Student: The target is a PqqD family protein from Enterococcus.

Target sequence: MRLNGELAYEKLGNDLYLSLNDEIYLLDNEVSIYIFELLKTNVALSHVKEKVLIRFADSGDYSNEEKEKYITEFISDLINNQILLQDQVNQ

Starting nanobody, numbered sequentially: QVQLVESGGGLVQPGGRLRLSCAASGFTGYIGSIQWYRQSPGTERELVAAIYIFTGRTDYGDSVKGRFTISRDNAKTTVYLEMNSLKPEDTATYYCSANRLSSSYWGRGTQVTVSS

A model of the two together, with the target as the first chain:
């Protein structure tokens, strides 16, 4: 998996803005931004989950199950918007 | 479908307290953060507080720091704003908001009036 080569991005304050196909997307939290930064380096998705859970291990009252659900659904949204590309992308 | 519904607004005297609730429904996926904003007529919306769902970290506007507390019910998708030591300048319509990638969701707002 890799980021779309047509993606543009810019950090404004504490937010990260993405632009693709005339659409604007907002990453407004440190976890989503950290995931995006990992994806810029072509890290495997299994490794992304591991790194995020370690990086934010001491955060909040949320279970690892809730955190994994967040990560999985965020990545699915990136794929569904073609921000993150699979090796074989089917509609 | 995603819905955000605010409640708990009202009229209170200076120095008083209120608790606002934001009931979130229809969120079957990730939400990065939930925020409280406020707006008085003729002004731009002002961020009051934010809670980051994954980490539980909170942020506050400078004018409410130390007086307001944002929190979340772990069993439900309800976010609270505890407002203490209320001042006339806290009078506003309070909105909760959430973002999901390309979509912003807003409640209809609840009125808070601080007056003697």
């Amino acid at each position: 998996m890799r980021l779309n080569g047509e993606l543009a991005y810019e950090k404004l304050g504490n937010d990260l803005y993405l632009s693709l196909n005339d659409e604007i997307y907002l990453l407004d939290n440190e976890v989503s931004i950290y995931i995006f930064e990992l994806l810029k380096t072509n890290v495997a998705l299994s490794h992304v989950k591991e790194k995020v859970l370690i990086r934010f291990a001491d955060s909040g009252d949320y279970s690892n199950e809730e955190k994994e659900k967040y990560i999985t659904e965020f990545i699915s949204d990136l794929i569904n918007n073609q921000i993150l590309l699979q090796d074989q992308v089917n509609q | 479908q995603v819905q955000l519904v605010e409640s708990g607004g009202g009229l209170v005297q200076p120095g008083g307290r209120l608790r606002l609730s934001c009931a979130a429904s229809g969120f079957t996926g990730y939400i990065g953060s939930i925020q409280w904003y406020r707006q008085s007529p003729g002004t731009e919306r002002e961020l009051v507080a934010a809670i980051y769902i994954f980490t539980g970290r909170t942020d506050y506007g400078d004018s409410v720091k130390g007086r307001f507390t944002i929190s979340r019910d772990n069993a439900k998708t309800t976010v609270y704003l505890e407002m203490n030591s209320l001042k006339p300048e806290d009078t506003a319509t309070y909105y909760c908001s959430a973002n999901r990638l390309s979509s912003s969701y807003w409640g209809r707002g609840t009125q808070v009036t601080v007056s003697s």

All structures and binding outcomes here come from a model's calculations, not from measurements.

What do p.Ser33Arg and p.Ser102Pro do in the first round?

Tutor: Predicted affinity increases sharply, and this design becomes the reference. In CDR1, Ser33 hydrogen-bonds to target Asp28, whereas the longer, positive Arg33 forms salt bridges with both Asp28 and Asp15. In CDR3, Pro102 rests against target Tyr25, as serine does. Charge pairing plausibly helps, but the two mutations are not separated.

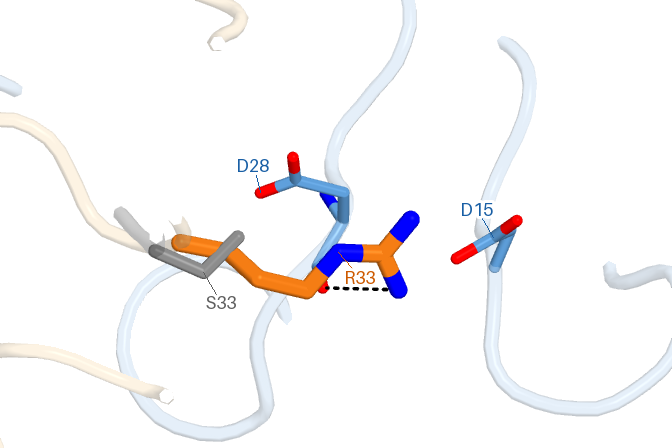
Position p.Ser33Arg is shown with target Asp15 and Asp28, the old side chain in gray, the new in orange and target residues in blue. Each close-up shows one of several predicted models, with close polar atoms joined by dashes; the description keeps to bonds found in a majority of the models.

Student: What about p.Ile31Asp, p.Arg100Lys and p.Pro102Gly?

Tutor: The variant underperforms badly in silico, and the model cannot place it reliably. In the reference, Ile31 grazes target Tyr70, and Arg100 pairs with target Glu73 and Asp77. Lysine's shorter reach, an added acid or a floppier CDR3 could each be responsible.

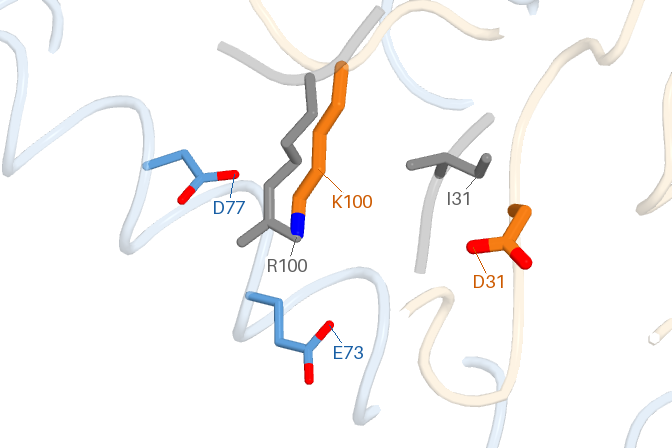
Mutations p.Arg100Lys and p.Ile31Asp are shown with target Glu73 and Asp77.

Student: And p.Arg33Ser with p.Tyr52Gly?

Tutor: Predicted affinity decreases steeply. Ser33 only brushes target Asp28 and Asn29, giving up both salt bridges. In CDR2, Gly52 loses the tyrosine's packing against Asn29. Both mutations shorten side chains that reach the target, and either could account for the loss.

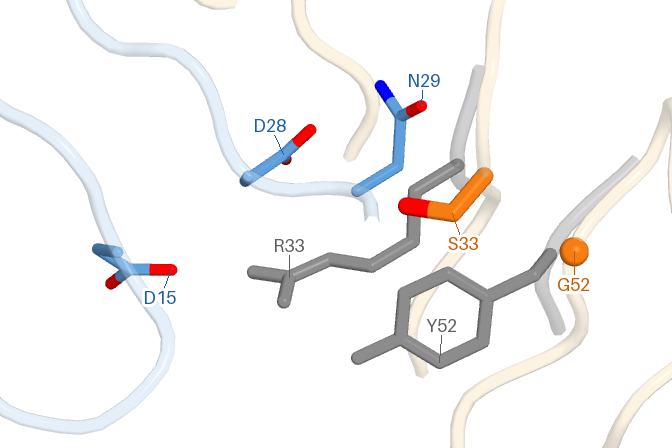
Mutations p.Arg33Ser and p.Tyr52Gly appear with target Asp15, Asp28 and Asn29.

Student: How do p.Tyr52Met, p.Asn99Phe and p.Arg100Trp fare?

Tutor: They underperform heavily in silico, with no dependable binding geometry. Phenylalanine cannot reproduce Asn99's side-chain hydrogen bonding to target Asp28, and tryptophan lacks Arg100's charge. That may suit this acidic surface poorly, though Met52 also replaces the ring against target Asn29.

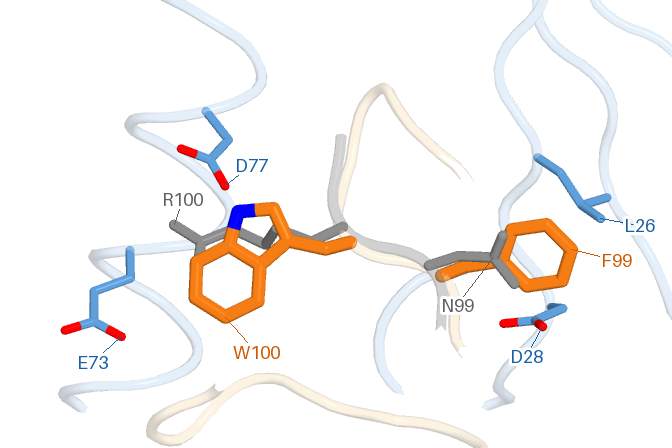
Mutations p.Asn99Phe and p.Arg100Trp are drawn with target Leu26, Asp28, Glu73 and Asp77.

Student: What does p.Asn99Lys do alone?

Tutor: It brings a large decrease in predicted affinity. Rather than pairing with target Asp28, lysine lies against Leu26, and Asn99's hydrogen bond disappears. Binder Arg33 also loses its salt bridge to target Asp15. A positive charge near an acid apparently needs the right geometry too.

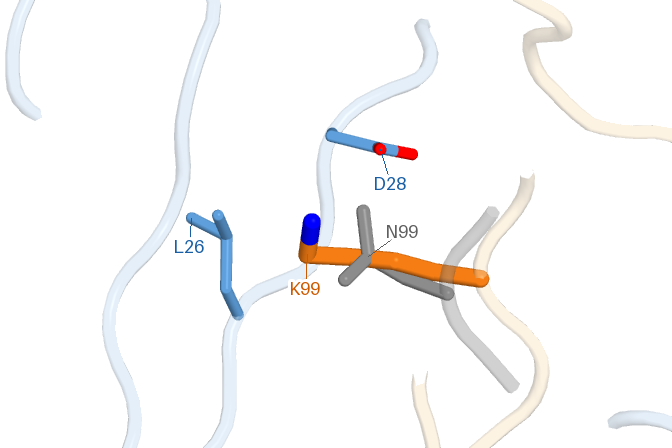
Mutation p.Asn99Lys is shown with target Leu26 and Asp28.

Student: What happens with p.Tyr30Ile, p.Gln35Arg and p.Tyr52Leu?

Tutor: This combination underperforms by a wide margin in silico. In CDR1, Tyr30 packs against target Tyr70, while Ile30 meets Glu66 instead. Arg35 turns a faint contact with target Asp28 into a salt bridge, but Arg33 loses both of its own. Leu52 keeps target Asn29 and adds Glu30. Lost aromatic packing and competition between the arginines are both possible causes.

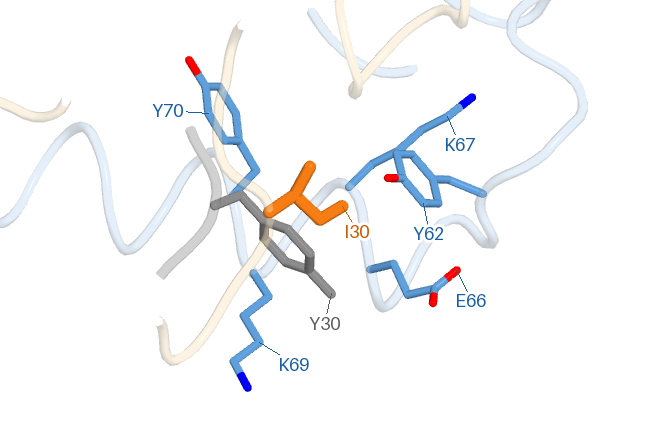
Mutation p.Tyr30Ile is drawn with target Tyr62, Glu66, Lys67, Lys69 and Tyr70.

Student: What about p.Ile53Ala in CDR2?

Tutor: Predicted affinity increases, making this the reference. Isoleucine leans on target Tyr62, whereas alanine touches Tyr70 and makes a backbone hydrogen bond to Asn29. Binder Phe54 also gains contact with target Val52. The smaller side chain probably lets the loop settle more snugly.

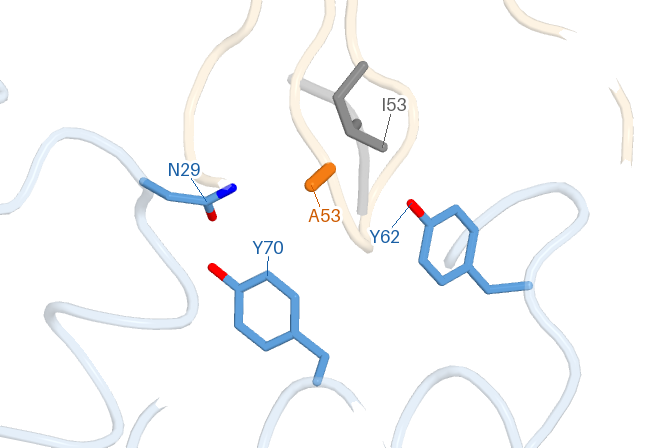
Mutation p.Ile53Ala appears with target Asn29, Tyr62 and Tyr70.

Student: And p.Asn99Tyr with p.Ser104Arg, both in CDR3?

Tutor: The pair outperforms the reference in silico and replaces it. Position 99 trades its bond to target Asp28 for packing against Leu26 and a hydrogen bond to that residue's backbone. Arg104 just reaches both residues, where serine has no lasting contact. Binder Leu101 gains target Asn81 and Ile83, although Ala53's new bond is lost. Tyrosine's fit along the target strand may help, but Arg104 could contribute.

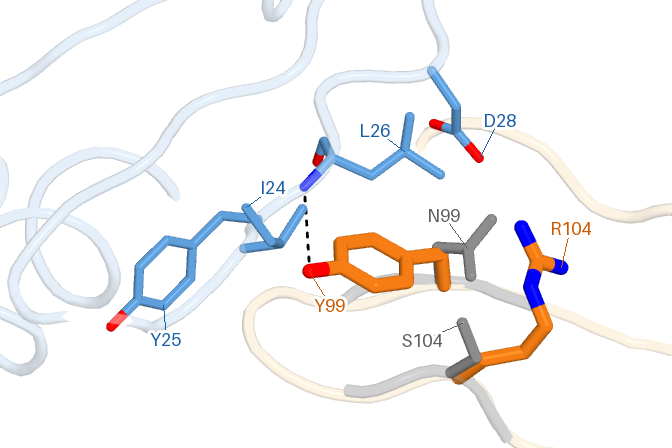
Mutations p.Asn99Tyr and p.Ser104Arg are shown with target Ile24, Tyr25, Leu26 and Asp28.

Student: What does p.Thr55Ile change in CDR2?

Tutor: Predicted affinity is essentially unchanged, so the reference stays. Isoleucine keeps threonine's packing against target Glu30 and Phe56 but cannot hydrogen-bond to Glu30. That bond seems dispensable here.

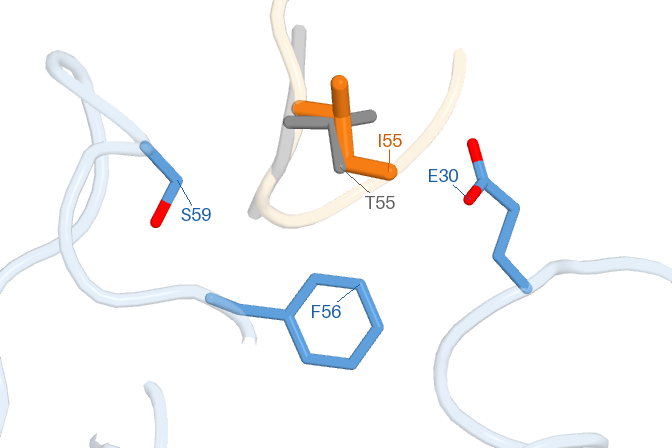
Mutation p.Thr55Ile is drawn with target Glu30, Phe56 and Ser59.

Student: How about p.Tyr30Arg and p.Tyr99Phe?

Tutor: Predicted affinity decreases drastically, and no trustworthy complex emerges. The reference's Tyr30 lies across target Tyr70, Glu73 and Phe74, a helical surface that may need a ring more than a charge. Phe99 also lacks the hydroxyl available for bonding to target Leu26, so the cause is uncertain.

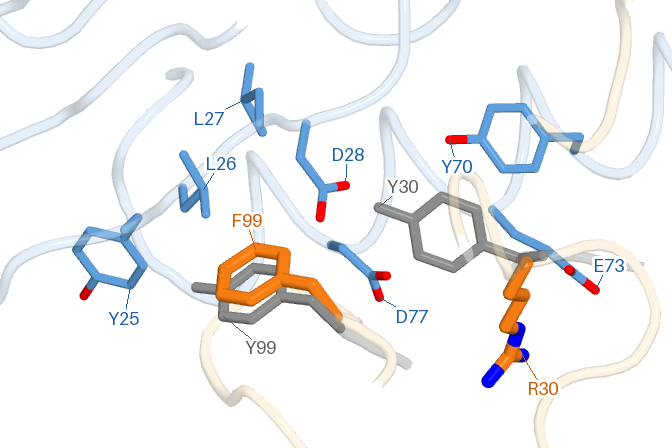
Mutations p.Tyr30Arg and p.Tyr99Phe appear with target Tyr25, Leu26, Leu27, Asp28, Tyr70, Glu73 and Asp77.

Student: What comes of p.Arg33Lys, p.Tyr52Glu and p.Thr55Ile together?

Tutor: They outperform in silico, and all are carried forward in the reference. Lys33 gives up arginine's bridge to target Asp15 but keeps packing on Asp28 and bonds to its backbone. Glu52 retains target Asn29 and adds a bond to Glu30's backbone, despite the nearby like charge. Ile55 keeps target Phe56, and framework Arg72 gains a salt bridge to target Asp61. Since p.Thr55Ile alone is neutral, the other two mutations are likelier contributors.

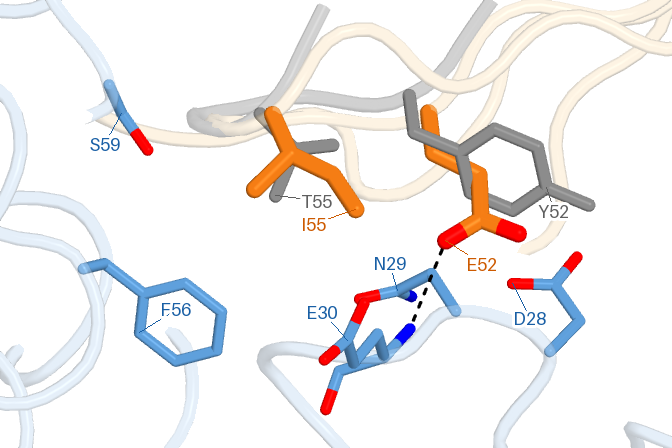
Mutations p.Thr55Ile and p.Tyr52Glu are shown with target Asp28, Asn29, Glu30, Phe56 and Ser59.

Student: What about p.Phe54Met with p.Tyr99Phe?

Tutor: Predicted affinity decreases. Phe54 nestles among target Val31, Phe56, Tyr62, Lys67 and Tyr70, and methionine keeps all of these but Phe56. Phe99 packs against target Tyr25 and Leu26 without the backbone hydrogen bond. Either the poorer filling or the missing bond could matter.

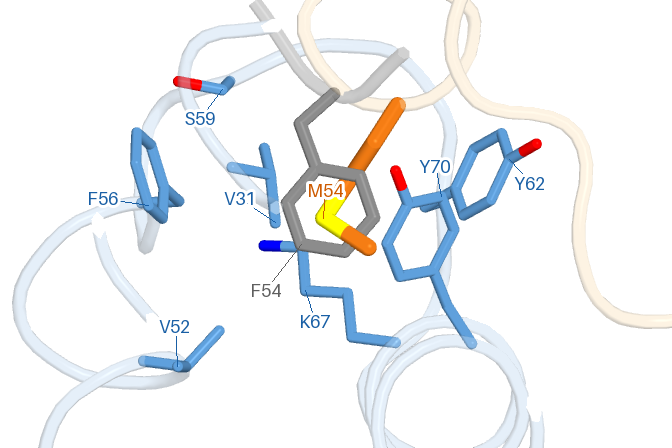
Mutation p.Phe54Met is drawn with target Val31, Val52, Phe56, Ser59, Tyr62, Lys67 and Tyr70.

Student: And p.Ile55Thr, p.Tyr99Asn and p.Ser103Thr?

Tutor: In silico, these underperform severely. Thr55 regains its bond to target Glu30, and position 103 has no stable contact with either side chain. Asn99 still bonds to target Leu26's backbone but loses the ring's packing. This suggests that the bond alone is insufficient, although Thr103 might also disturb the loop.

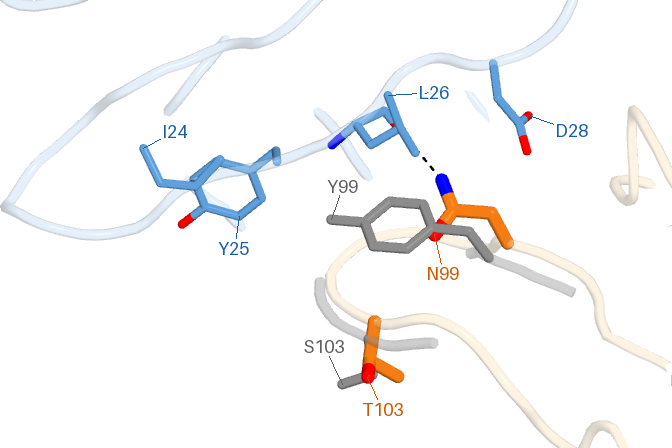
Mutations p.Tyr99Asn and p.Ser103Thr appear with target Ile24, Tyr25, Leu26 and Asp28.

Student: What do p.Ile31Met and p.Leu101His do?

Tutor: The result is a large decrease in predicted affinity. Met31 packs against target Val31 and Tyr70, where isoleucine hardly reaches. His101 keeps leucine's contact with target Tyr25 and adds hydrogen bonds to Asn81 and the Ile24 backbone. However, binder Tyr30 loses target Tyr70, Glu73 and Phe74, which may outweigh those additions.

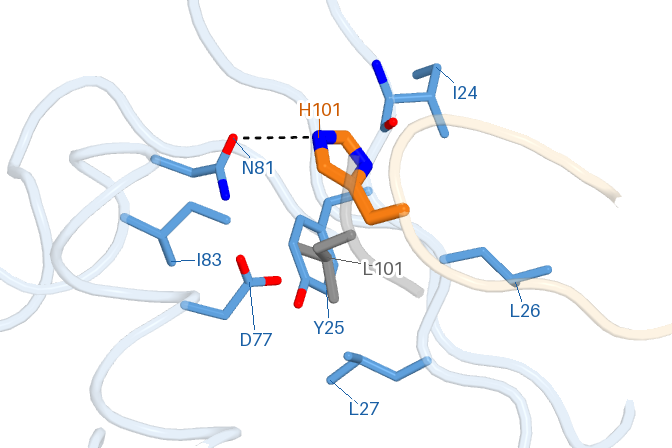
Mutation p.Leu101His is shown with target Ile24, Tyr25, Leu26, Leu27, Asp77, Asn81 and Ile83.

Student: How do p.Gly32Asp and p.Pro102Arg compare?

Tutor: They greatly underperform the reference in silico. Where Gly32 only skims target Asn29 and Tyr70, aspartate bonds to both and to target Ser32. Arg102 keeps target Tyr25 and adds a salt bridge to Glu23. Meanwhile, binder Glu52 loses its hold on target Asn29 and Glu30. The new contacts don't explain the drop; crowding at 32 or losing proline's rigidity might.

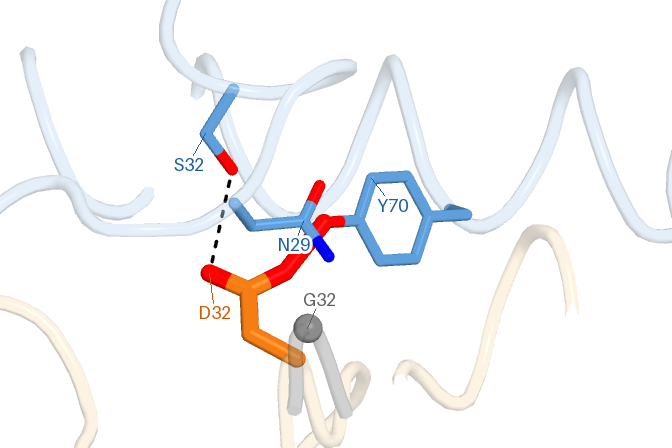
Mutation p.Gly32Asp is drawn with target Asn29, Ser32 and Tyr70.

Student: What about p.Ile55Ala and p.Leu101Val?

Tutor: Predicted affinity holds about level, and the reference is kept. Ala55 still touches target Phe56, while Val101 keeps Tyr25 and adds Asn81. Smaller nonpolar side chains seem tolerated at both positions, at least together.

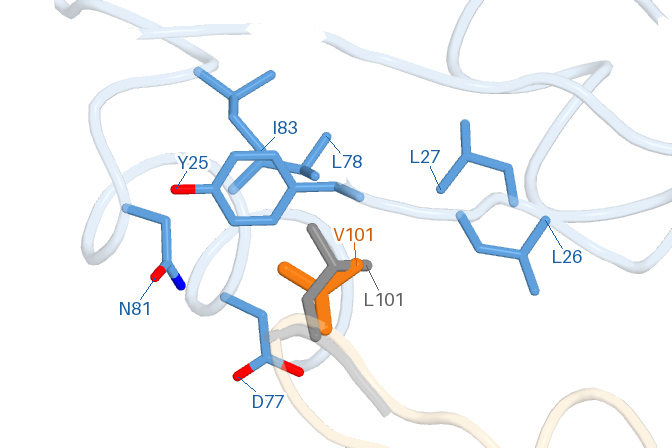
Mutation p.Leu101Val appears with target Tyr25, Leu26, Leu27, Asp77, Leu78, Asn81 and Ile83.

Student: Which design is best overall?

Tutor: It is the reference carrying p.Ser33Lys, p.Tyr52Glu, p.Ile53Ala, p.Thr55Ile, p.Asn99Tyr, p.Ser102Pro and p.Ser104Arg relative to the start. Its predicted affinity is much higher, and its interface is modelled with confidence.

Final sequence: QVQLVESGGGLVQPGGRLRLSCAASGFTGYIGKIQWYRQSPGTERELVAAIEAFIGRTDYGDSVKGRFTISRDNAKTTVYLEMNSLKPEDTATYYCSAYRLPSRYWGRGTQVTVSS

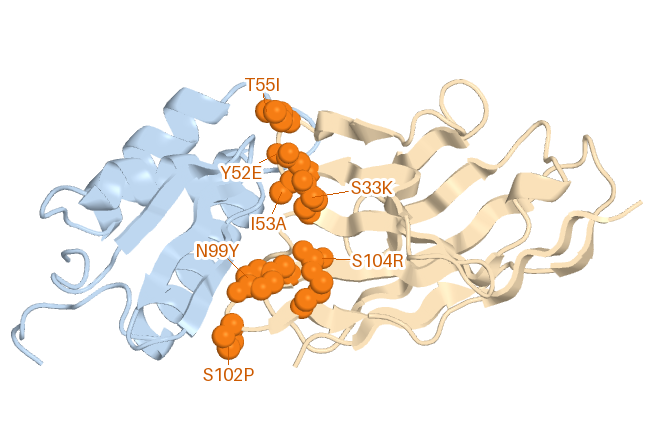
The whole final complex is shown with the target in pale blue, the binder in pale orange and side chains that differ from the start as orange spheres.

Student: So what does this target want from a binder?

Tutor: The predictions favor aromatic rings at three binder positions: Tyr30 along the target helix bearing Tyr70 and Phe74, Phe54 in the hollow near Val31 and Phe56, and Tyr99 both packing against and bonding to Leu26. They favor long, positive side chains at 33, beside target Asp28, and at 100, where arginine pairs with Glu73 and Asp77. Framework Arg72 and Lys76 add salt bridges to target Asp61 and Glu66.

Elsewhere on the binder, they favor a small residue at 53, a side chain at 52 that reaches target Asn29, and nonpolar residues at 101 and 102 against target Tyr25. Position 55 is permissive. Most of these preferences are inferred from combined mutations, so they remain tentative.

The predictions argue against lysine at 99, replacing the three rings, and adding bulk or charge around 31, 32 and 35, where new contacts come with the loss of established ones.